The only cysteine in this target lies on a helix at the binding site, a small and mildly greasy patch with an aspartate one turn before it and an asparagine right after it. The target is a histidine kinase from Bacillales, possibly a single domain of the full protein, and the binder is a nanobody. Every structure and every outcome described here was computed by a structure prediction model; none was measured in the laboratory.

Target sequence: MMTVKPILMGAENPEGLKLEDVLDQLCNEVAHKINKIINDPSPQAKLVVRNNQAIIEHLGAAAVLQKSSYVVLDAMKANEGPTGQPRIGNTNS
Starting nanobody sequence: EVQLVESGGGLVQAGGSLRLSCVASGITLEDAQVAWYRQPPGNERDWVATIKRRSITYADSVKGRFTVSRDNAKNTLYLQMNSLEPEDTATYYCWDIINNIWGQGTLVTVSS

Here is the predicted structure of the unmutated complex.
Amino acid sequence: MMTVKPILMGAENPEGLKLEDVLDQLCNEVAHKINKIINDPSPQAKLVVRNNQAIIEHLGAAAVLQKSSYVVLDAMKANEGPTGQPRIGNTNS
Amino acid sequence: EVQLVESGGGLVQAGGSLRLSCVASGITLEDAQVAWYRQPPGNERDWVATIKRRSITYADSVKGRFTVSRDNAKNTLYLQMNSLEPEDTATYYCWDIINNIWGQGTLVTVSS
Repeated sequence: MMTVKPILMGAENPEGLKLEDVLDQLCNEVAHKINKIINDPSPQAKLVVRNNQAIIEHLGAAAVLQKSSYVVLDAMKANEGPTGQPRIGNTNS
Repeated sequence: EVQLVESGGGLVQAGGSLRLSCVASGITLEDAQVAWYRQPPGNERDWVATIKRRSITYADSVKGRFTVSRDNAKNTLYLQMNSLEPEDTATYYCWDIINNIWGQGTLVTVSS
């Protein structure tokens, strides 16, 4: 059982962070971890660098998916017309 | 093929400014994770700054003096270096972290 306050912006956390901004910040922080070992020629350090590079790539792919979802949600608003109000998620365009 | 080409290095007196360029081909810099690194003569590489989209982080030693920007139309990353000090003397590289591609480097020499 955990009562963790949400990180992401939403109705219950309007001062929260946008997912795309969190993903970009994580990319930078993971890249910063590489700085500490970039000059270590050991096979272990090279493996950690490759893993961190892969982590950054996965975070970037997640950001692409978030952008894709936002485009779909925006298109759904355009199709509703003046009288409709369906929502799937919280958007902050 | 991914290529990164740095330019803009040269000799400058302490207190001066230079702007370095990193021109990319084979990738779109707007979507990339790219870093500026520097290697002082006879020393290991030092991290300078990293950019992802609009999120930029700087090493403490360059904060306030160096600025990273990107021109997406030219697919070019810039490093504006102000208030240069002799300790900034190094070969400067841009690095595409995901593809593990380094540029050839551009030498900056700061004389007192």

Residues are numbered sequentially along each chain, so the nanobody numbers do not follow an antibody scheme. The cysteine is Cys27, and its neighbours are Asp24 and Asn28. Further along the same helix come Ala31, Ile34 and Asn35, followed by a loop with Ile38 and Asn39. A second helix supplies Gln53, Ile56, Glu57, Gly60, Ala63 and Lys67. The site therefore mixes greasy patches with acidic and polar ones.

In the starting model, the binder's CDR1 residue Gln33 packed against target Cys27 and Ile56 and hydrogen-bonded to Asn28. In CDR2, Lys52 lay against Asp24 and Cys27, Arg53 formed salt bridges with Asp21 and Asp24, and Ser55 hydrogen-bonded to Asn28. In CDR3, Trp95 covered Ile34 and Ile38, the backbone of Ile97 hydrogen-bonded to Gln53, and Ile98 rested on Ile56 and Glu57. Framework residues Tyr37, Glu44, Arg45, Trp47 and Trp102 reached the stretch from His32 to Asn39. This design was the first template, the version against which each new variant was compared.

The first variant carried I51S, in CDR2. It came out behind the template in the prediction, and the template was kept. Ile51 had only grazed target Asn28, and the model gave no trustworthy placement for Ser51, so its new contacts cannot be described. Serine is smaller and more polar than isoleucine, and the loss of greasy bulk may be what hurt.

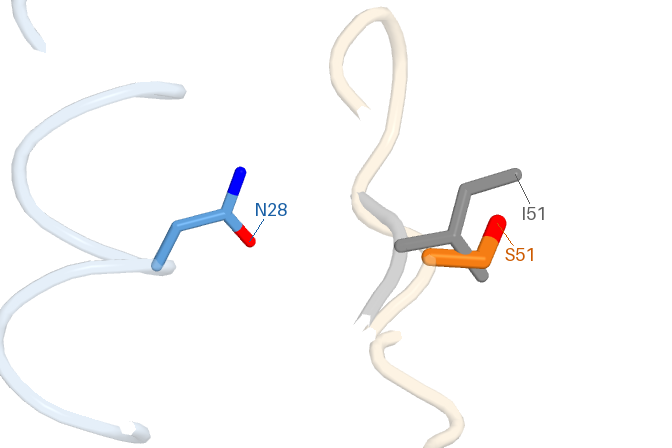
I51S laid onto the template's pose near target Asn28, with the old side chain in gray, the new one in orange and the target in blue. Throughout, dashed lines are the polar contacts of just the one model drawn; the text goes by what most predictions agree on, which may be fewer bonds.

The next variant joined K52E in CDR2 to W95Y in CDR3. Predicted binding was about level with the template, which stayed in place. Glu52 still touched Asp24, and now Asn28, but it set a negative charge beside the negative Asp24. Tyr95 kept its packing on Ile38, gave up Ile34 and gained a hydrogen bond to Gln53. Elsewhere, Gln33 lost its contacts with Cys27 and Asn28, and Arg45 lost its hydrogen bond to the backbone of Ile38. Gains and losses may have offset each other, but the pair cannot show what either substitution did alone.

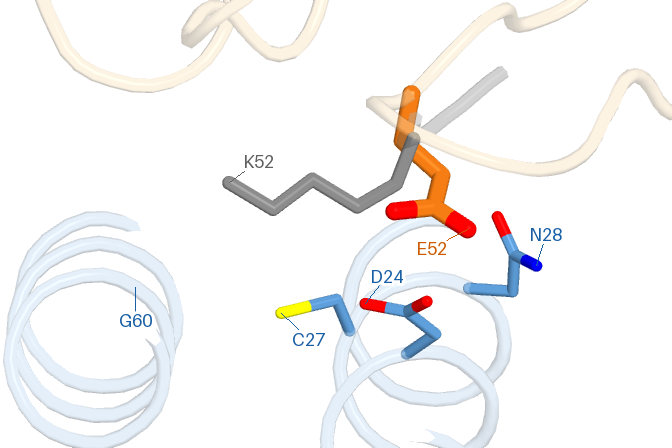
K52E beside target residues Asp24, Cys27, Asn28 and Gly60.

R53Y followed, also in CDR2. Its predicted binding was weaker, so the template did not change. Arg53 had paired its positive charge with Asp21 and Asp24, and it also packed on Asp24. The position of Tyr53 was too uncertain to read contacts from. Tyrosine is aromatic but neutral, so the likely cost was the lost attraction to those two acidic residues.

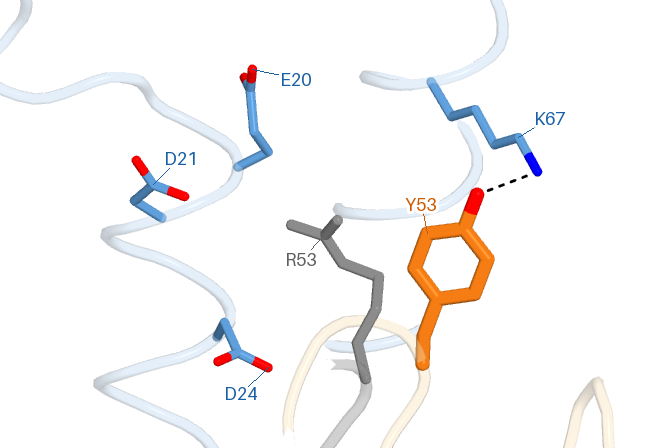
R53Y near target residues Glu20, Asp21, Asp24 and Lys67.

The variant I56P/I97L changed one residue in CDR2 and one in CDR3. It fell far behind in the prediction, and neither substitution was carried forward. The binder's own Ile56, not to be confused with the target's Ile56, had merely grazed Asn28, while the backbone of Ile97 hydrogen-bonded to Gln53. Neither new residue was placed with confidence. Proline is rigid and may have disturbed the CDR2 loop, but the pair leaves the blame undivided.

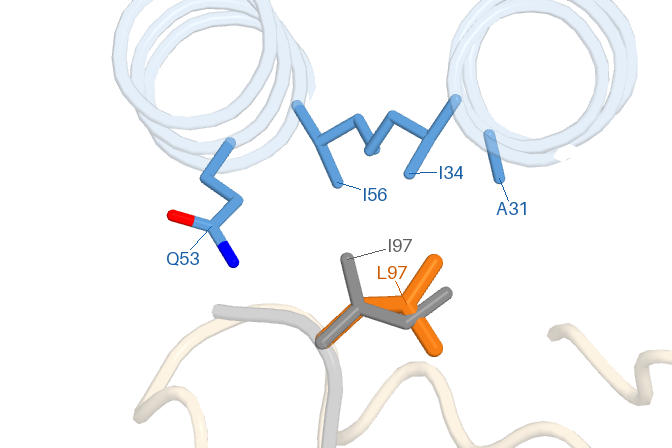
I97L laid onto the template's pose near target residues Ala31, Ile34, Gln53 and Ile56.

R53N/N100T returned to position 53 and added a change in CDR3. Predicted binding was much weaker, and the template stood. Arg53 held the salt bridges to Asp21 and Asp24, whereas Asn100 only skimmed Gln53. The model could not settle either replacement. Asparagine is polar but uncharged, so lost charge pairing is again a plausible part of the cause, with the contribution of N100T unknown.

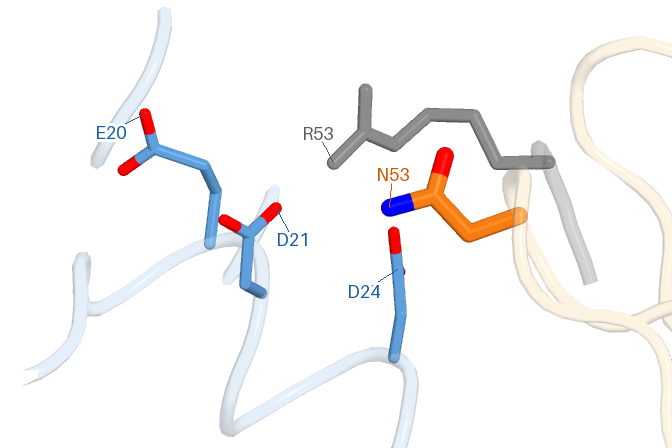
R53N laid onto the template's pose near target residues Glu20, Asp21 and Asp24.

R53N was then tried alone. This variant also came out behind, though not by as much as the pair, and the template was retained. The same two salt bridges were at stake, and Asn53 again had no dependable position. The result shows that R53N is costly by itself in the prediction, in line with the loss of a positive charge facing Asp21 and Asp24. The deeper drop of the pair hints that N100T added harm, without proving it.

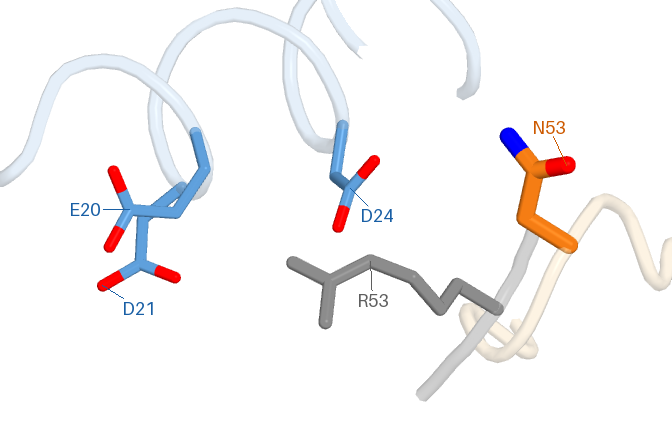
R53N near target residues Glu20, Asp21 and Asp24.

R53K/T57D combined two CDR2 substitutions. Predicted binding was weaker than the template's, so nothing was adopted. Lysine keeps the positive charge of Arg53, while Asp57 brings a negative charge to a residue that had lightly touched Asn28. Neither side chain was modelled confidently. Added negative charge near an acidic stretch of the target could explain the loss, but so could the exchange of arginine for lysine, and this variant does not separate them.

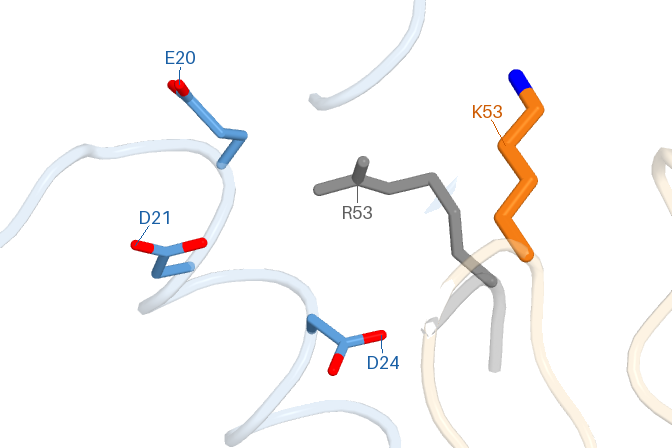
R53K near target residues Glu20, Asp21 and Asp24.

Q33L replaced a polar CDR1 side chain with a greasy one. This variant came out ahead in the prediction and became the new template. Leu33 kept the packing on target Cys27 and Ile56 but gave up the hydrogen bond to Asn28. Around it, the backbone of Thr50 gained a hydrogen bond to Asn28, Lys52 formed a salt bridge with Asp24, and Arg53 packed on Glu20, while Arg45 and Trp102 each lost a contact with Ile38. A greasy side chain probably suits the surface formed by Cys27 and Ile56 better than glutamine does.

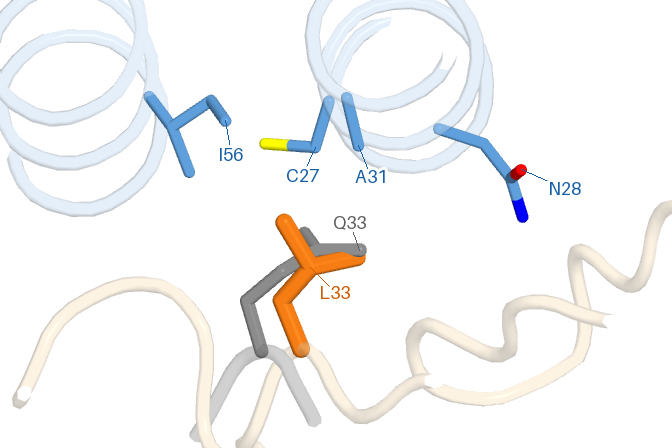
Q33L near target residues Cys27, Asn28, Ala31 and Ile56.

On the Leu33 template, K52R swapped one positive side chain for another. Predicted binding was weaker, and Lys52 stayed. Arg52 preserved the salt bridge with Asp24 but lost the packing on Asp24 and Cys27. Asn100 gained contacts with Gln53, while Trp47 lost His32 and Thr50 lost Asn28. The charge was unchanged, so the poorer packing is the likelier reason.

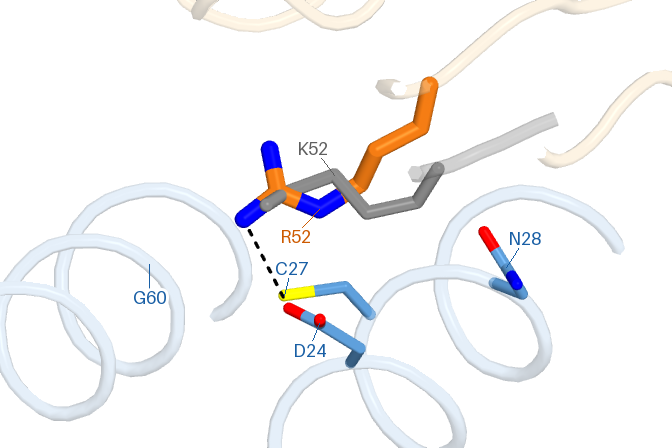
K52R near target residues Asp24, Cys27, Asn28 and Gly60.

T50E came next, at the edge of CDR2. It landed far behind the template, which was kept. Thr50 had packed on Asn28 and hydrogen-bonded to it through its backbone, and Glu50 could not be placed reliably. Glutamate is larger than threonine and charged, and either trait may be poorly suited to such a close contact.

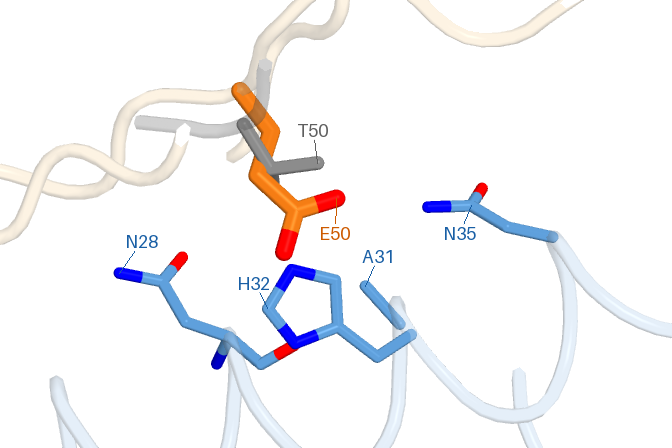
T50E near target residues Asn28, Ala31, His32 and Asn35.

I56Y/I97F put two aromatic residues where the binder had isoleucines. Predicted binding was much weaker, and both isoleucines were retained. As before, binder Ile56 grazed Asn28 and the backbone of Ile97 bonded to Gln53; the new side chains had no trustworthy positions. Both replacements are bulkier, which may have strained a close fit. Since these two positions had only been changed together, their separate roles remained unknown.

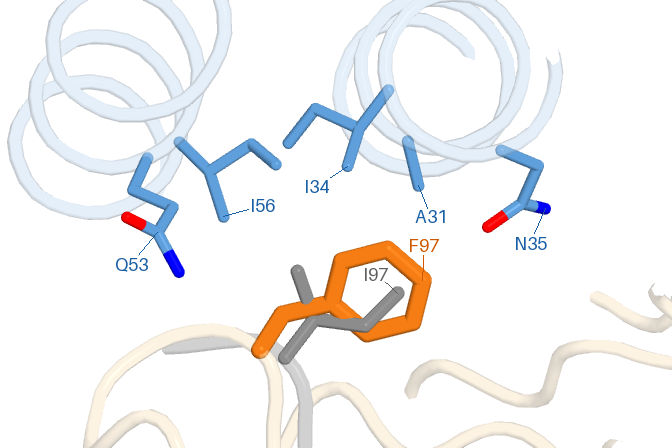
I97F laid near target residues Ala31, Ile34, Asn35, Gln53 and Ile56.

L33A trimmed the leucine that had entered the template. It came out behind in the prediction, and Leu33 remained. Ala33 only brushed target Ile56 and no longer reached Cys27. Arg53 also lost its packing on Glu20 and its salt bridge with Asp21. Alanine is greasy but small, so the variant probably suffered from too little contact area.

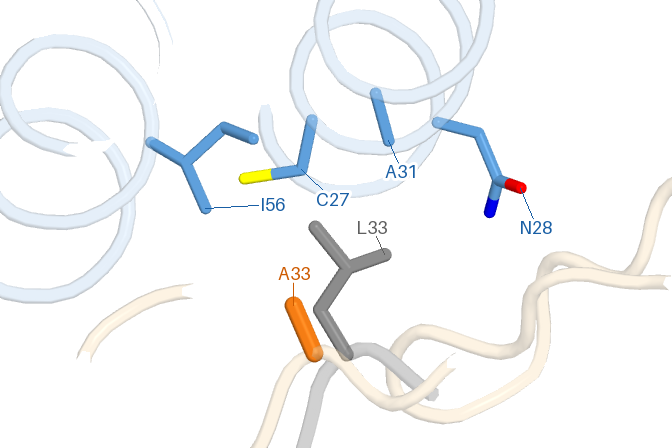
L33A near target residues Cys27, Asn28, Ala31 and Ile56.

I98G removed an entire side chain from CDR3. Predicted binding was stronger, and the variant became the template. Ile98 had packed on target Ile56 and Glu57, while Gly98 only skimmed those residues and Gln53. Tyr37 lost its packing on Ile38 as well. The listed contacts all shrank or vanished, so they do not explain the gain.

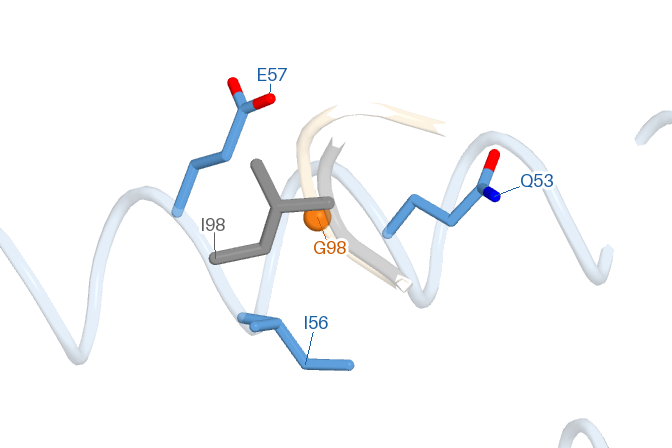
I98G near target residues Gln53, Ile56 and Glu57.

K52R/N99K then added K52R again, now beside Gly98 and together with a CDR3 change. The pair came out ahead in the prediction, and both substitutions entered the template. This time Arg52 kept both the packing on Asp24 and Cys27 and the salt bridge with Asp24. Asn99 had barely met Glu57, whereas Lys99 packed on it and formed a salt bridge. Leu33 also gained packing on Ala31. The new pairing of opposite charges at Glu57 is a reasonable explanation, although the two substitutions were not separated.

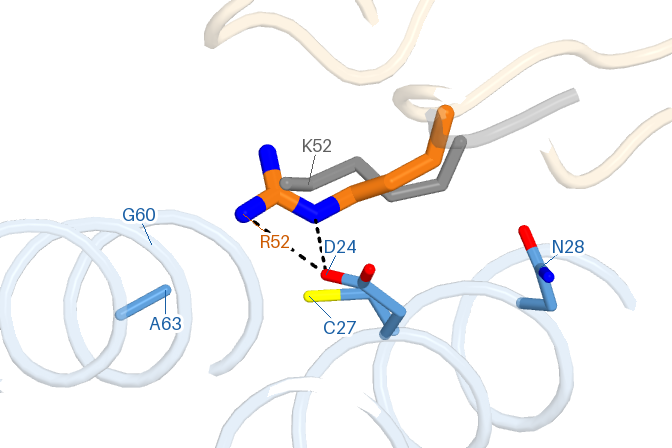
K52R near target residues Asp24, Cys27, Asn28, Gly60 and Ala63.

R52Y/K99N changed the same two positions again. This variant fell far behind, and the template kept Arg52 and Lys99. Tyr52 still packed on Asp24 and Cys27 but had no salt bridge, and Asn99 merely touched Glu57. The binder's Asp96 was no longer close to Glu57, which removed a repulsion without rescuing the result. Two positive charges beside acidic residues had been given up, a plausible cause, but the pair does not say which loss mattered.

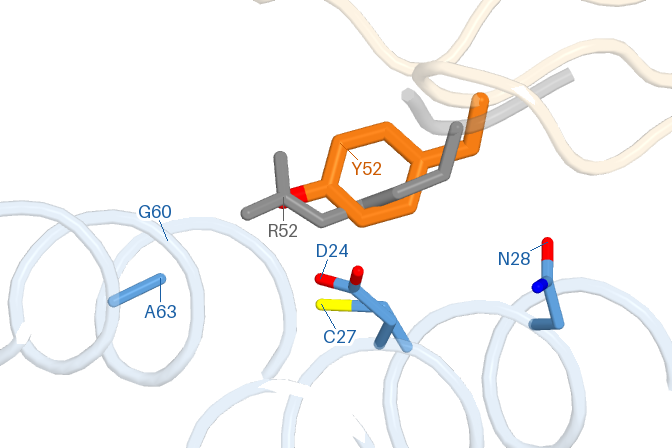
R52Y near target residues Asp24, Cys27, Asn28, Gly60 and Ala63.

K99D tested position 99 alone. Predicted binding was weaker, and Lys99 stayed. Asp99 gained a backbone hydrogen bond to Glu57, but its side chain placed like charge near that residue where a salt bridge had been. Repulsion in place of attraction probably outweighed the added bond.

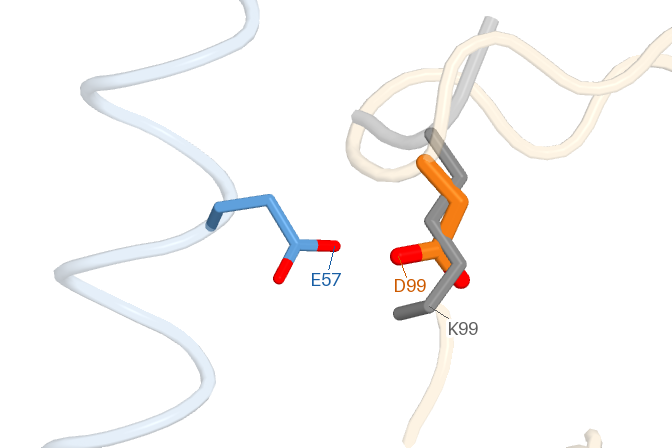
K99D near target residue Glu57.

L33V/R52Y paired a CDR1 substitution with one in CDR2. The prediction put it roughly level with the template, which was left as it was. Val33 kept Cys27 and Ile56 but lost Ala31, and Tyr52 kept its packing while losing the salt bridge with Asp24. In return, Tyr37 packed on Asn35 and Ile38, and Thr50 hydrogen-bonded to Asn35. These new contacts may have balanced the losses. The result also suggests that R52Y need not be damaging, which shifts suspicion for the earlier R52Y/K99N drop toward K99N.

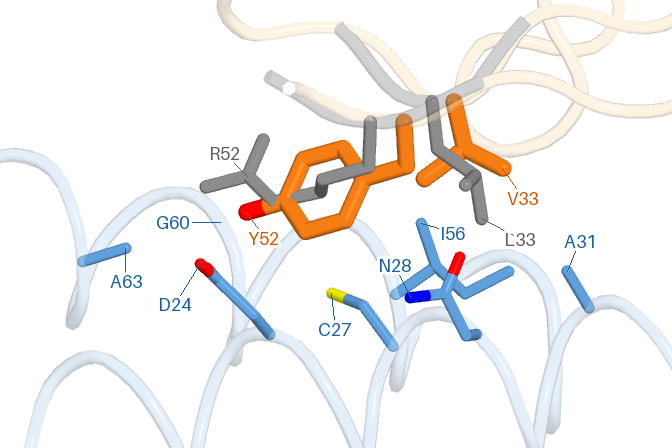
R52Y and L33V near target residues Asp24, Cys27, Asn28, Ala31, Ile56, Gly60 and Ala63.

L33Y placed a larger, partly polar ring in CDR1. It came out behind in the prediction, and the template kept Leu33. Tyr33 packed on Cys27, Asn28 and Ile56 and formed hydrogen bonds to both the backbone and the side chain of Asn28, but it lost Ala31. Glu44 gained a hydrogen bond to Asn39. The contact list looks richer, so it does not account for the weaker prediction; the ring's extra size may simply fit less well.

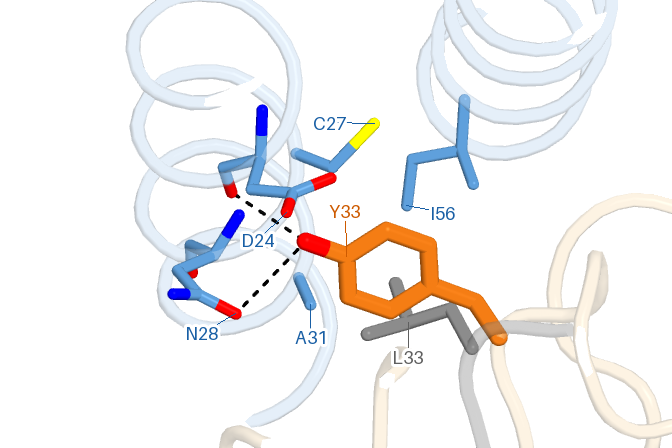
L33Y near target residues Asp24, Cys27, Asn28, Ala31 and Ile56.

The best design overall was therefore the template carrying Q33L, I98G, K52R and N99K. Its predicted binding was far stronger than that of the starting nanobody, though the model was only moderately confident in its interface.

Best design sequence: EVQLVESGGGLVQAGGSLRLSCVASGITLEDALVAWYRQPPGNERDWVATIRRRSITYADSVKGRFTVSRDNAKNTLYLQMNSLEPEDTATYYCWDIGKNIWGQGTLVTVSS

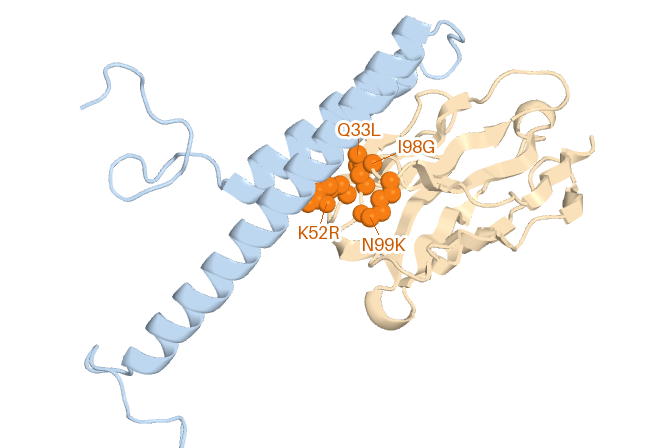
The whole complex, with the target in pale blue, the binder in pale orange and the side chains that differ from the start as orange spheres.

For this target, the predictions favored a greasy, medium-sized side chain at binder position 33, facing Cys27, Ala31 and Ile56. Leucine came out ahead of glutamine, alanine and tyrosine, and valine held level when paired with R52Y. Arginine was favored at position 53, opposite Asp21 and Asp24: tyrosine and asparagine each cost predicted binding, while lysine was tried only alongside T57D. At position 99, lysine suited Glu57 and aspartate did not; asparagine lost badly, but in a pair.

Position 52 was more forgiving. Arginine both packed on Cys27 and paired with Asp24 in the best design, yet its value depended on its surroundings, and tyrosine or glutamate held level within pairs. Glycine was preferred over isoleucine at position 98, for reasons the contacts leave open. Trp95 covered Ile34 and Ile38, and tyrosine was tolerated there alongside K52E.

The predictions also favored leaving Ile51 and Thr50 alone, and probably binder Ile56 and Ile97, although those last two were only ever changed together. The clearest things to avoid were negative charge at positions 50 and 99, loss of the positive charge at position 53, and a side chain at position 33 that is too small, too large or too polar.